Student: The antibody Fv covers a mostly helical patch, with adjoining loops, on a phosphopantetheine-binding protein from an unclassified Streptomyces.

The target, possibly one domain of that protein, is: MEADWPEEFETLVRGYLPRLRDEDRLHPDSDLINLGLDSLNAVGLLLDLEGAFDVMVPADGLNIRTVQSPSSLWSTIDELRKA

The starting Fv is: VH: QVQLPESGPRLVKPSETLSLTCSVSGESISNSRKGSTWIRQHPGKGLEWIGNIYSSGSTDYSPSLKTRLTISIDTSKNQFYLRLNSATAADTAVYYCARGNVLHSPRAGTIYIIHVWGQGTTVTVSS VL: DIVMTQSPLSLPVTPGEPASISCRSSQSLDRSGGIRFLDWYLQKPGQSPQLLIYLASLQLSGVPDRFSGSGSGTYFTLKISRVEAEDVGVYYCMQSLQYPFTFGQGTKVEIK

Here is the predicted structure of the unmutated complex.
Amino acid sequence: MEADWPEEFETLVRGYLPRLRDEDRLHPDSDLINLGLDSLNAVGLLLDLEGAFDVMVPADGLNIRTVQSPSSLWSTIDELRKA
Amino acid sequence: QVQLPESGPRLVKPSETLSLTCSVSGESISNSRKGSTWIRQHPGKGLEWIGNIYSSGSTDYSPSLKTRLTISIDTSKNQFYLRLNSATAADTAVYYCARGNVLHSPRAGTIYIIHVWGQGTTVTVSS
Amino acid sequence: DIVMTQSPLSLPVTPGEPASISCRSSQSLDRSGGIRFLDWYLQKPGQSPQLLIYLASLQLSGVPDRFSGSGSGTYFTLKISRVEAEDVGVYYCMQSLQYPFTFGQGTKVEIK
Repeated sequence: MEADWPEEFETLVRGYLPRLRDEDRLHPDSDLINLGLDSLNAVGLLLDLEGAFDVMVPADGLNIRTVQSPSSLWSTIDELRKA
Repeated sequence: QVQLPESGPRLVKPSETLSLTCSVSGESISNSRKGSTWIRQHPGKGLEWIGNIYSSGSTDYSPSLKTRLTISIDTSKNQFYLRLNSATAADTAVYYCARGNVLHSPRAGTIYIIHVWGQGTTVTVSS
Repeated sequence: DIVMTQSPLSLPVTPGEPASISCRSSQSLDRSGGIRFLDWYLQKPGQSPQLLIYLASLQLSGVPDRFSGSGSGTYFTLKISRVEAEDVGVYYCMQSLQYPFTFGQGTKVEIK
């Protein structure tokens, strides 16, 4: 499957997934929590994405519910860029 | 599972140097998304932040202790250290090491969240 | 230094009832983007502190849902919706906006 997100996004997300090996593909529907993302690191990831894509996630969105899958997370970031 | 045993002399004479070691297991001390912290708790009192050290070797020190304080890191041993010179009775406390998460926000700046704490070690400064 | 003031300092509770602890800072802990530099810790008897709530309202994984944090500016609240016996201990707020990081005096929660 072709990536639905920029390489920058994938590099950042992979850095937070200890159970995803370098050779494994990050799928749009991958369960980020099952790949090792916890609530504190989910906030860290969201803040890194804010910096990389020059967006601001509202405070009520700085939580693990925002970080369920790569596709849903990218959609959130992409929508914030376009607003 | 991250564990953070503190070690060092439990009795320190006045004017001597208080020295403690935190041995980190379960994660690498060289991870740039993490930081290392010393906190102390005086008898029957609350918590006092001492300082932070990061994987880069950069430090943040409590201003009240800064002139006597050195925090250092040894990545090869996965350890970080506290040295507090010229100890007095006021330095008697339970000393905790801790690990924190370093988060960066372009608009909020650096965020440091103290997460995992050691069990603490009591240091008494007395003749 | 930012002075952190907790209230009450002692909080006797009955299991099953709600509890509320407040924390007031001598200056605003808010930054851009709604980030609020206030964390809550619990020190159970004989234990080291443990993180409960960070950045005012974010719950650490594994912390029971009965714990919630709220507030902004200079006034923050930790709520326990239904106190359990295991919730006894001393609760501390801490600000991490600027050095030195400073803690409140602690609120001792105990069963009456």

How does it sit?

Tutor: CDR-H3 lies along L40, V43, G44 and L47 and reaches M56, CDR-H1 meets G15 and Y16, and the light chain holds S39. Target residues have no prefix; H: and L: mark the heavy and light chains, each numbered sequentially. All structures and substitution effects here are inferred from computed models, not measured.

Student: What does L:D30S do?

Tutor: Predicted binding is essentially unchanged. Neither side chain at this CDR-L1 position makes lasting contact with the target, so the starting design remains the current lead.

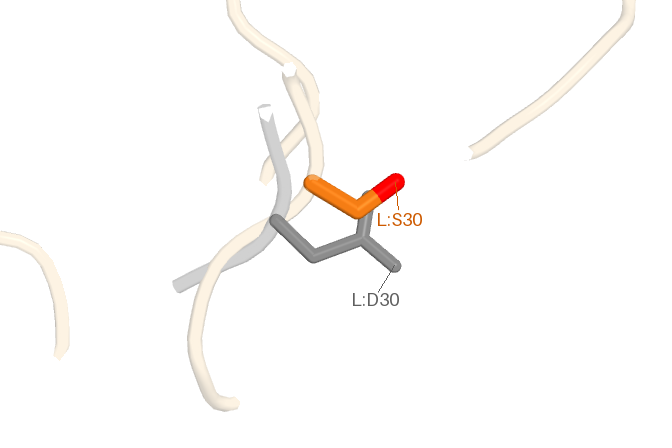
L:D30S has no target residue near enough to draw; close-ups show old side chains in gray, new ones in orange and target residues in blue. In every panel, a dashed line is a polar contact in that particular model; the text goes by what most predictions agree on, which may be fewer bonds.

Student: And H:H104Q with H:R107Y, in CDR-H3?

Tutor: This mutant is a better predicted binder and becomes the current lead. H:104 only grazes L47 and D48 either way. The arginine rested on M56, whereas tyrosine lies against E50, V55 and M56 and hydrogen-bonds to the V55 backbone. A broad ring with a polar tip plausibly suits this partly greasy surface, though the pair alone cannot assign credit.

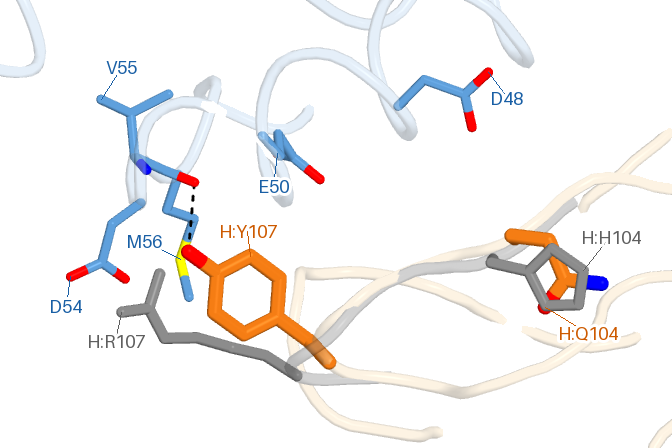
H:H104Q and H:R107Y are shown with D48, E50, D54, V55 and M56.

Student: What about H:S105I?

Tutor: It is predicted to impair binding severely. The serine sits against L47, and with isoleucine the complex has no reliable placement. There may be too little room for a branched side chain.

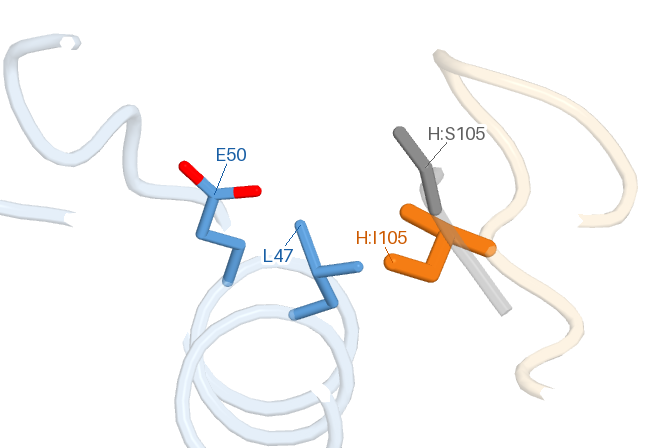
H:S105I is overlaid on the earlier design's pose, beside L47 and E50.

Student: How does H:R33Y fare with H:Y107H?

Tutor: That is a much poorer predicted binder. In CDR-H1, the arginine hydrogen-bonds to Y16 and the G15 backbone; tyrosine merely brushes Y16. Histidine at H:107 keeps the V55 backbone bond and the M56 contact but loses packing against E50 and V55. Either substitution could be responsible.

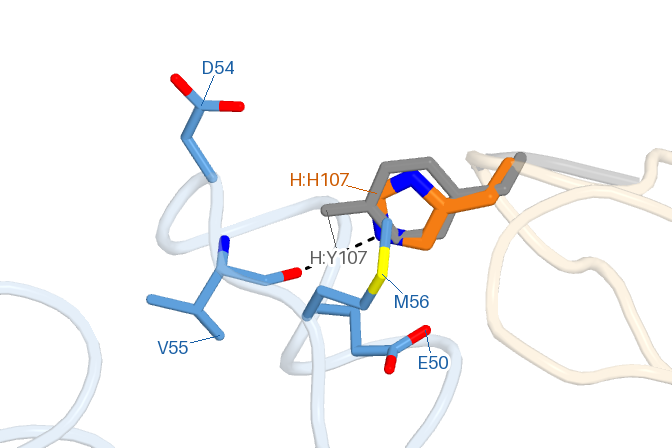
H:Y107H is shown with E50, D54, V55 and M56.

Student: And H:R33I alone?

Tutor: Predicted binding is greatly impaired. The G15 and Y16 contacts disappear, leaving a glancing touch on N41. Arginine's reach and hydrogen-bond donors seem important, and isoleucine offers neither.

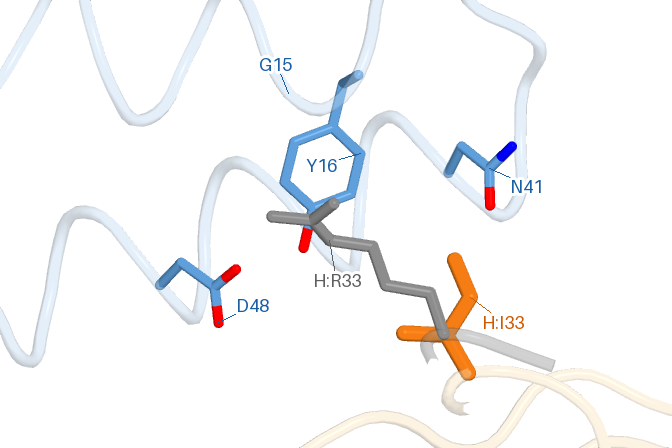
H:R33I appears with G15, Y16, N41 and D48.

Student: What happens with L:G33M and L:S61T?

Tutor: Together they are predicted to impair binding. Methionine in CDR-L1 settles against M56, which glycine hardly reached, and threonine in CDR-L2 still hydrogen-bonds to S39. However, H:L103 loses V43 and H:Y107 stops packing on V55. The added bulk may disturb CDR-H3, but neither substitution can be singled out.

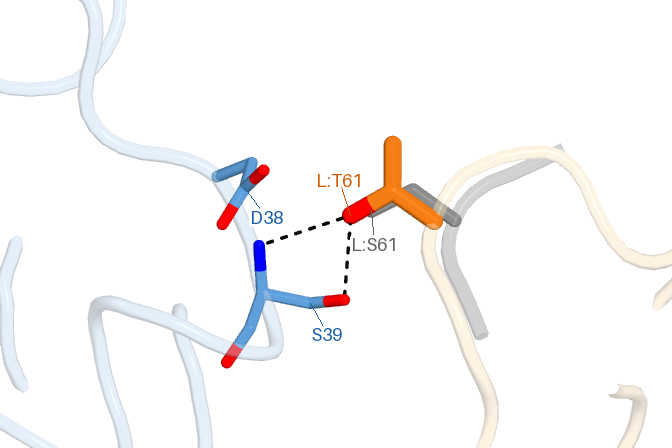
L:S61T is shown beside D38 and S39.

Student: What does H:Y107S give?

Tutor: A poorer predicted binder. Serine keeps none of tyrosine's contacts with E50, V55 and M56. It has a hydroxyl, but presumably cannot carry it far enough to reach the V55 backbone.

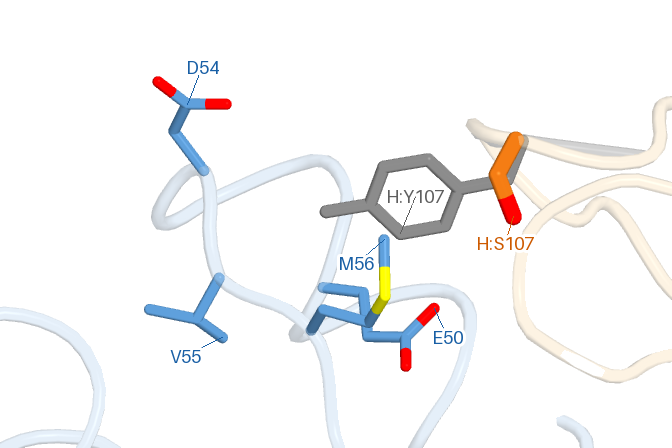
H:Y107S is drawn with E50, D54, V55 and M56.

Student: How about H:S105L with L:L58S?

Tutor: The pair is predicted to impair binding drastically. Serine lay against L47, and the CDR-L2 leucine skimmed V43 and L62; now the model finds no dependable arrangement. Crowding at H:105 would fit the isoleucine result, although L:L58S may contribute.

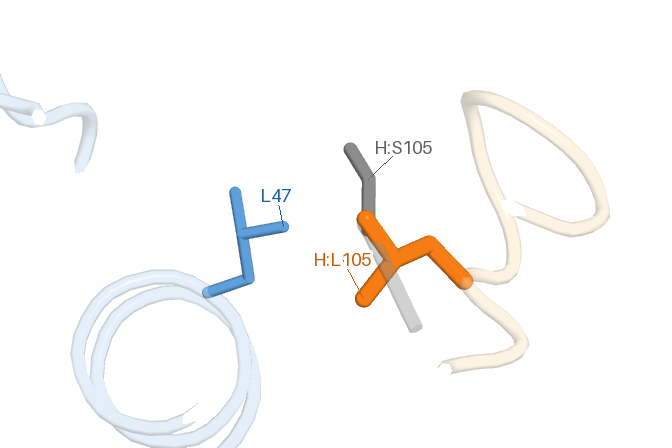
H:S105L is placed on the earlier design's pose, next to L47.

Student: And H:Y107L?

Tutor: This mutant is a far poorer predicted binder. Leucine only grazes M56, giving up tyrosine's packing and backbone bond, although L:L58 gains contact with L62. Hydrophobicity alone appears insufficient. The contacts do not explain why leucine fares worse than serine.

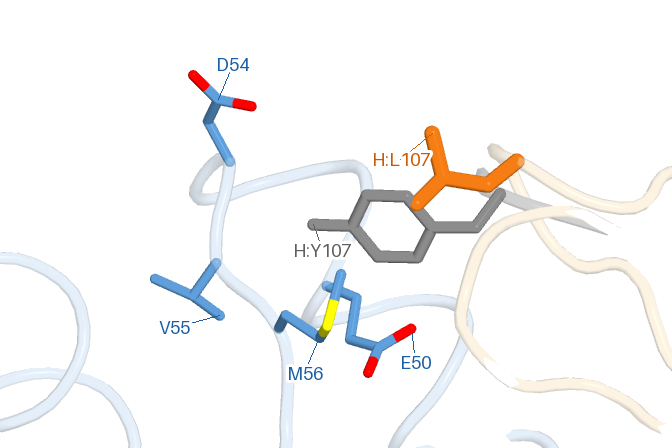
H:Y107L is shown with E50, D54, V55 and M56.

Student: What comes of H:L103F?

Tutor: It is predicted to impair binding. This CDR-H3 leucine covers V43, G44 and L47, where the glycine leaves room on the helix surface. Phenylalanine keeps G44 and L47 but trades V43 for L40, while L:L58 picks up L62. The ring probably fits that hollow less well.

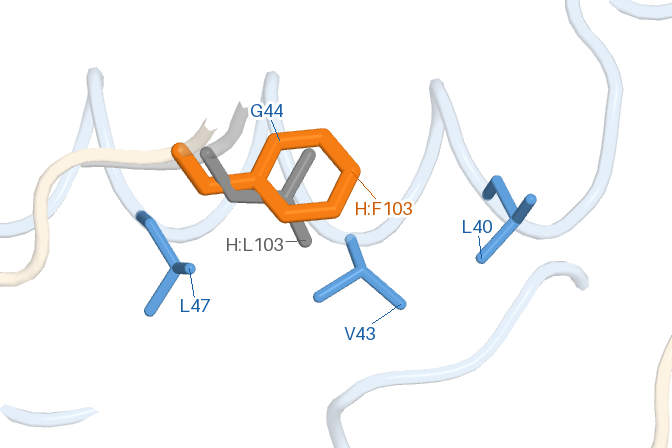
H:L103F appears against L40, V43, G44 and L47.

Student: And H:L103V?

Tutor: Valine makes a much poorer predicted binder. It retains G44 and L47 but misses V43; H:S105 also loses L47, and L:S61 loses a hydrogen bond to S39. The shorter side chain may alter how the whole Fv sits.

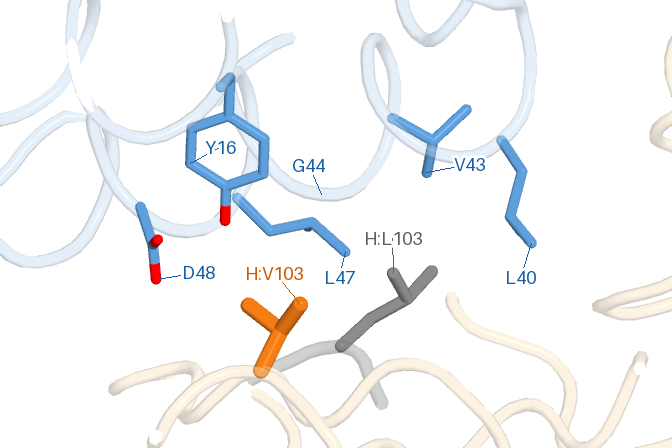
H:L103V is drawn with Y16, L40, V43, G44, L47 and D48.

Student: What about the reversal H:Q104H?

Tutor: It makes no appreciable difference to predicted binding, and the current lead keeps glutamine. Both residues just skim L47 and D48. This points to H:R107Y as the source of the earlier gain.

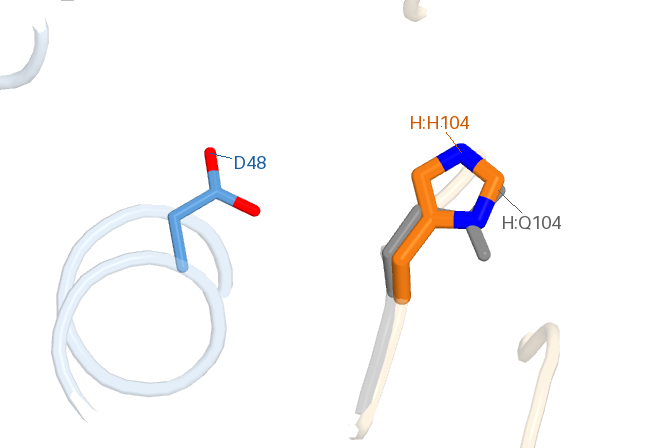
H:Q104H is shown near D48.

Student: How do H:N101V and H:L103I do together?

Tutor: They are predicted to impair binding heavily. In CDR-H3, valine keeps asparagine's contact with L40 but cannot hydrogen-bond to N41, and isoleucine misses V43. H:S105 loses L47 and H:P106 loses E50, though H:R33 gains packing on G15. The blame cannot be divided, but every replacement at H:103 has lost V43.

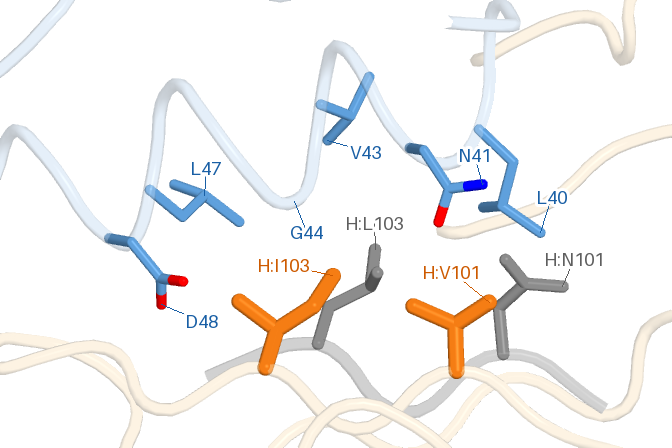
H:N101V and H:L103I appear with L40, N41, V43, G44, L47 and D48.

Student: And H:P106H with H:I111L?

Tutor: The result is a poorer predicted binder. Proline rests on E50 and G51, histidine only on G51, while H:111 hardly touches L47 either way. Proline's rigidity may help shape CDR-H3, though the two effects are not separated.

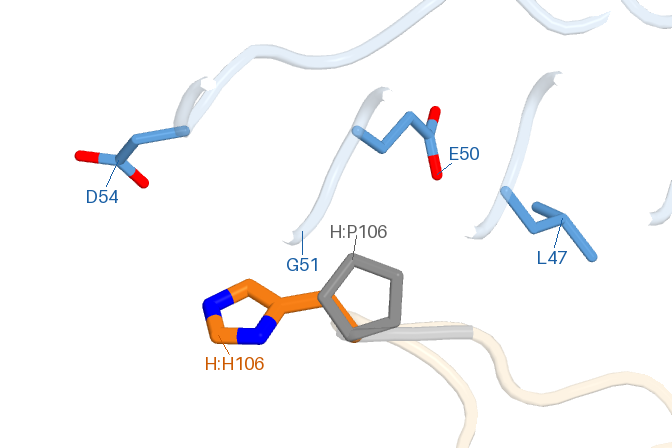
H:P106H is drawn with L47, E50, G51 and D54.

Student: What does L:L60D do?

Tutor: It is predicted to improve binding, and this mutant becomes the current lead. The CDR-L2 leucine lay against L40, while aspartate only brushes S39 and L40. L:S61 loses a hydrogen bond to S39, but the framework residue L:Y54 gains packing and a hydrogen bond there, and also bonds to the L40 backbone. The benefit therefore looks indirect, perhaps from L:Y54 seating more closely.

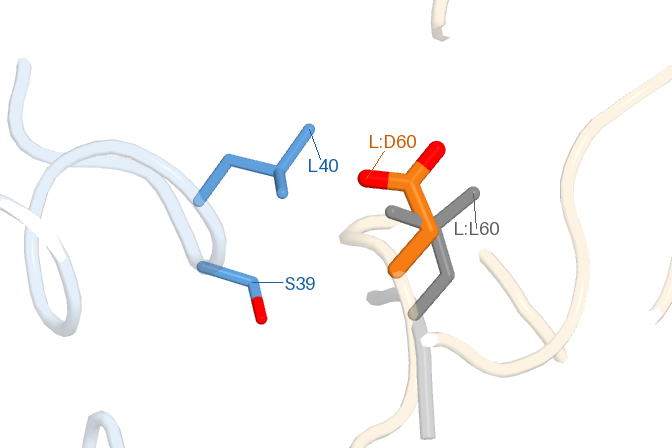
L:L60D is shown beside S39 and L40.

Student: What about L:Y54E with L:L58I?

Tutor: Predicted binding is severely impaired. The tyrosine lay against S39, L40 and V43 and supplied hydrogen bonds, while the leucine skimmed V43, L62 and N63. The mutant has no trustworthy docked position. Swapping an aromatic ring for a charge beside greasy residues is a plausible cause, but L:L58I comes with it.

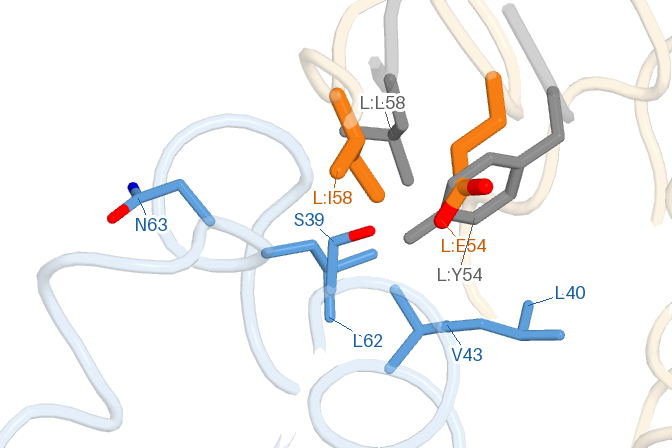
L:Y54E and L:L58I appear with S39, L40, V43, L62 and N63.

Student: Which design comes out best overall?

Tutor: The one carrying H:H104Q, H:R107Y and L:L60D. It is a far better predicted binder than the start, with a confidently modelled interface.

Its sequence is: VH: QVQLPESGPRLVKPSETLSLTCSVSGESISNSRKGSTWIRQHPGKGLEWIGNIYSSGSTDYSPSLKTRLTISIDTSKNQFYLRLNSATAADTAVYYCARGNVLQSPYAGTIYIIHVWGQGTTVTVSS VL: DIVMTQSPLSLPVTPGEPASISCRSSQSLDRSGGIRFLDWYLQKPGQSPQLLIYLASLQDSGVPDRFSGSGSGTYFTLKISRVEAEDVGVYYCMQSLQYPFTFGQGTKVEIK

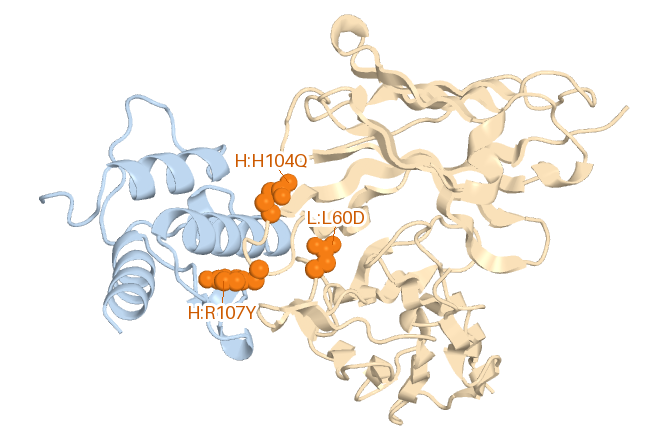
The whole final complex shows the target in pale blue, the binder in pale orange and side chains that differ from the start as orange spheres.

Student: So what does this target want from a binder?

Tutor: The predictions favor leucine at H:103, fitted over V43, G44 and L47, with a small residue at H:105. They favor tyrosine at H:107, combining ring packing on E50, V55 and M56 with a backbone hydrogen bond, and arginine at H:33, reaching G15 and Y16. Aspartate is preferred over leucine at L:60, apparently helping L:Y54 engage S39 and L40.

L:Y54, H:N101 at N41 and H:P106 at E50 and G51 look worth keeping, though they change only in pairs. H:I113 and H:H115 also cover L40 but are untested, while L:30 and H:104 tolerate the swaps tried. The predictions argue against bulk at H:105, a larger or smaller hydrophobe at H:103, and replacements at H:33 or H:107 that give up reach and hydrogen bonding.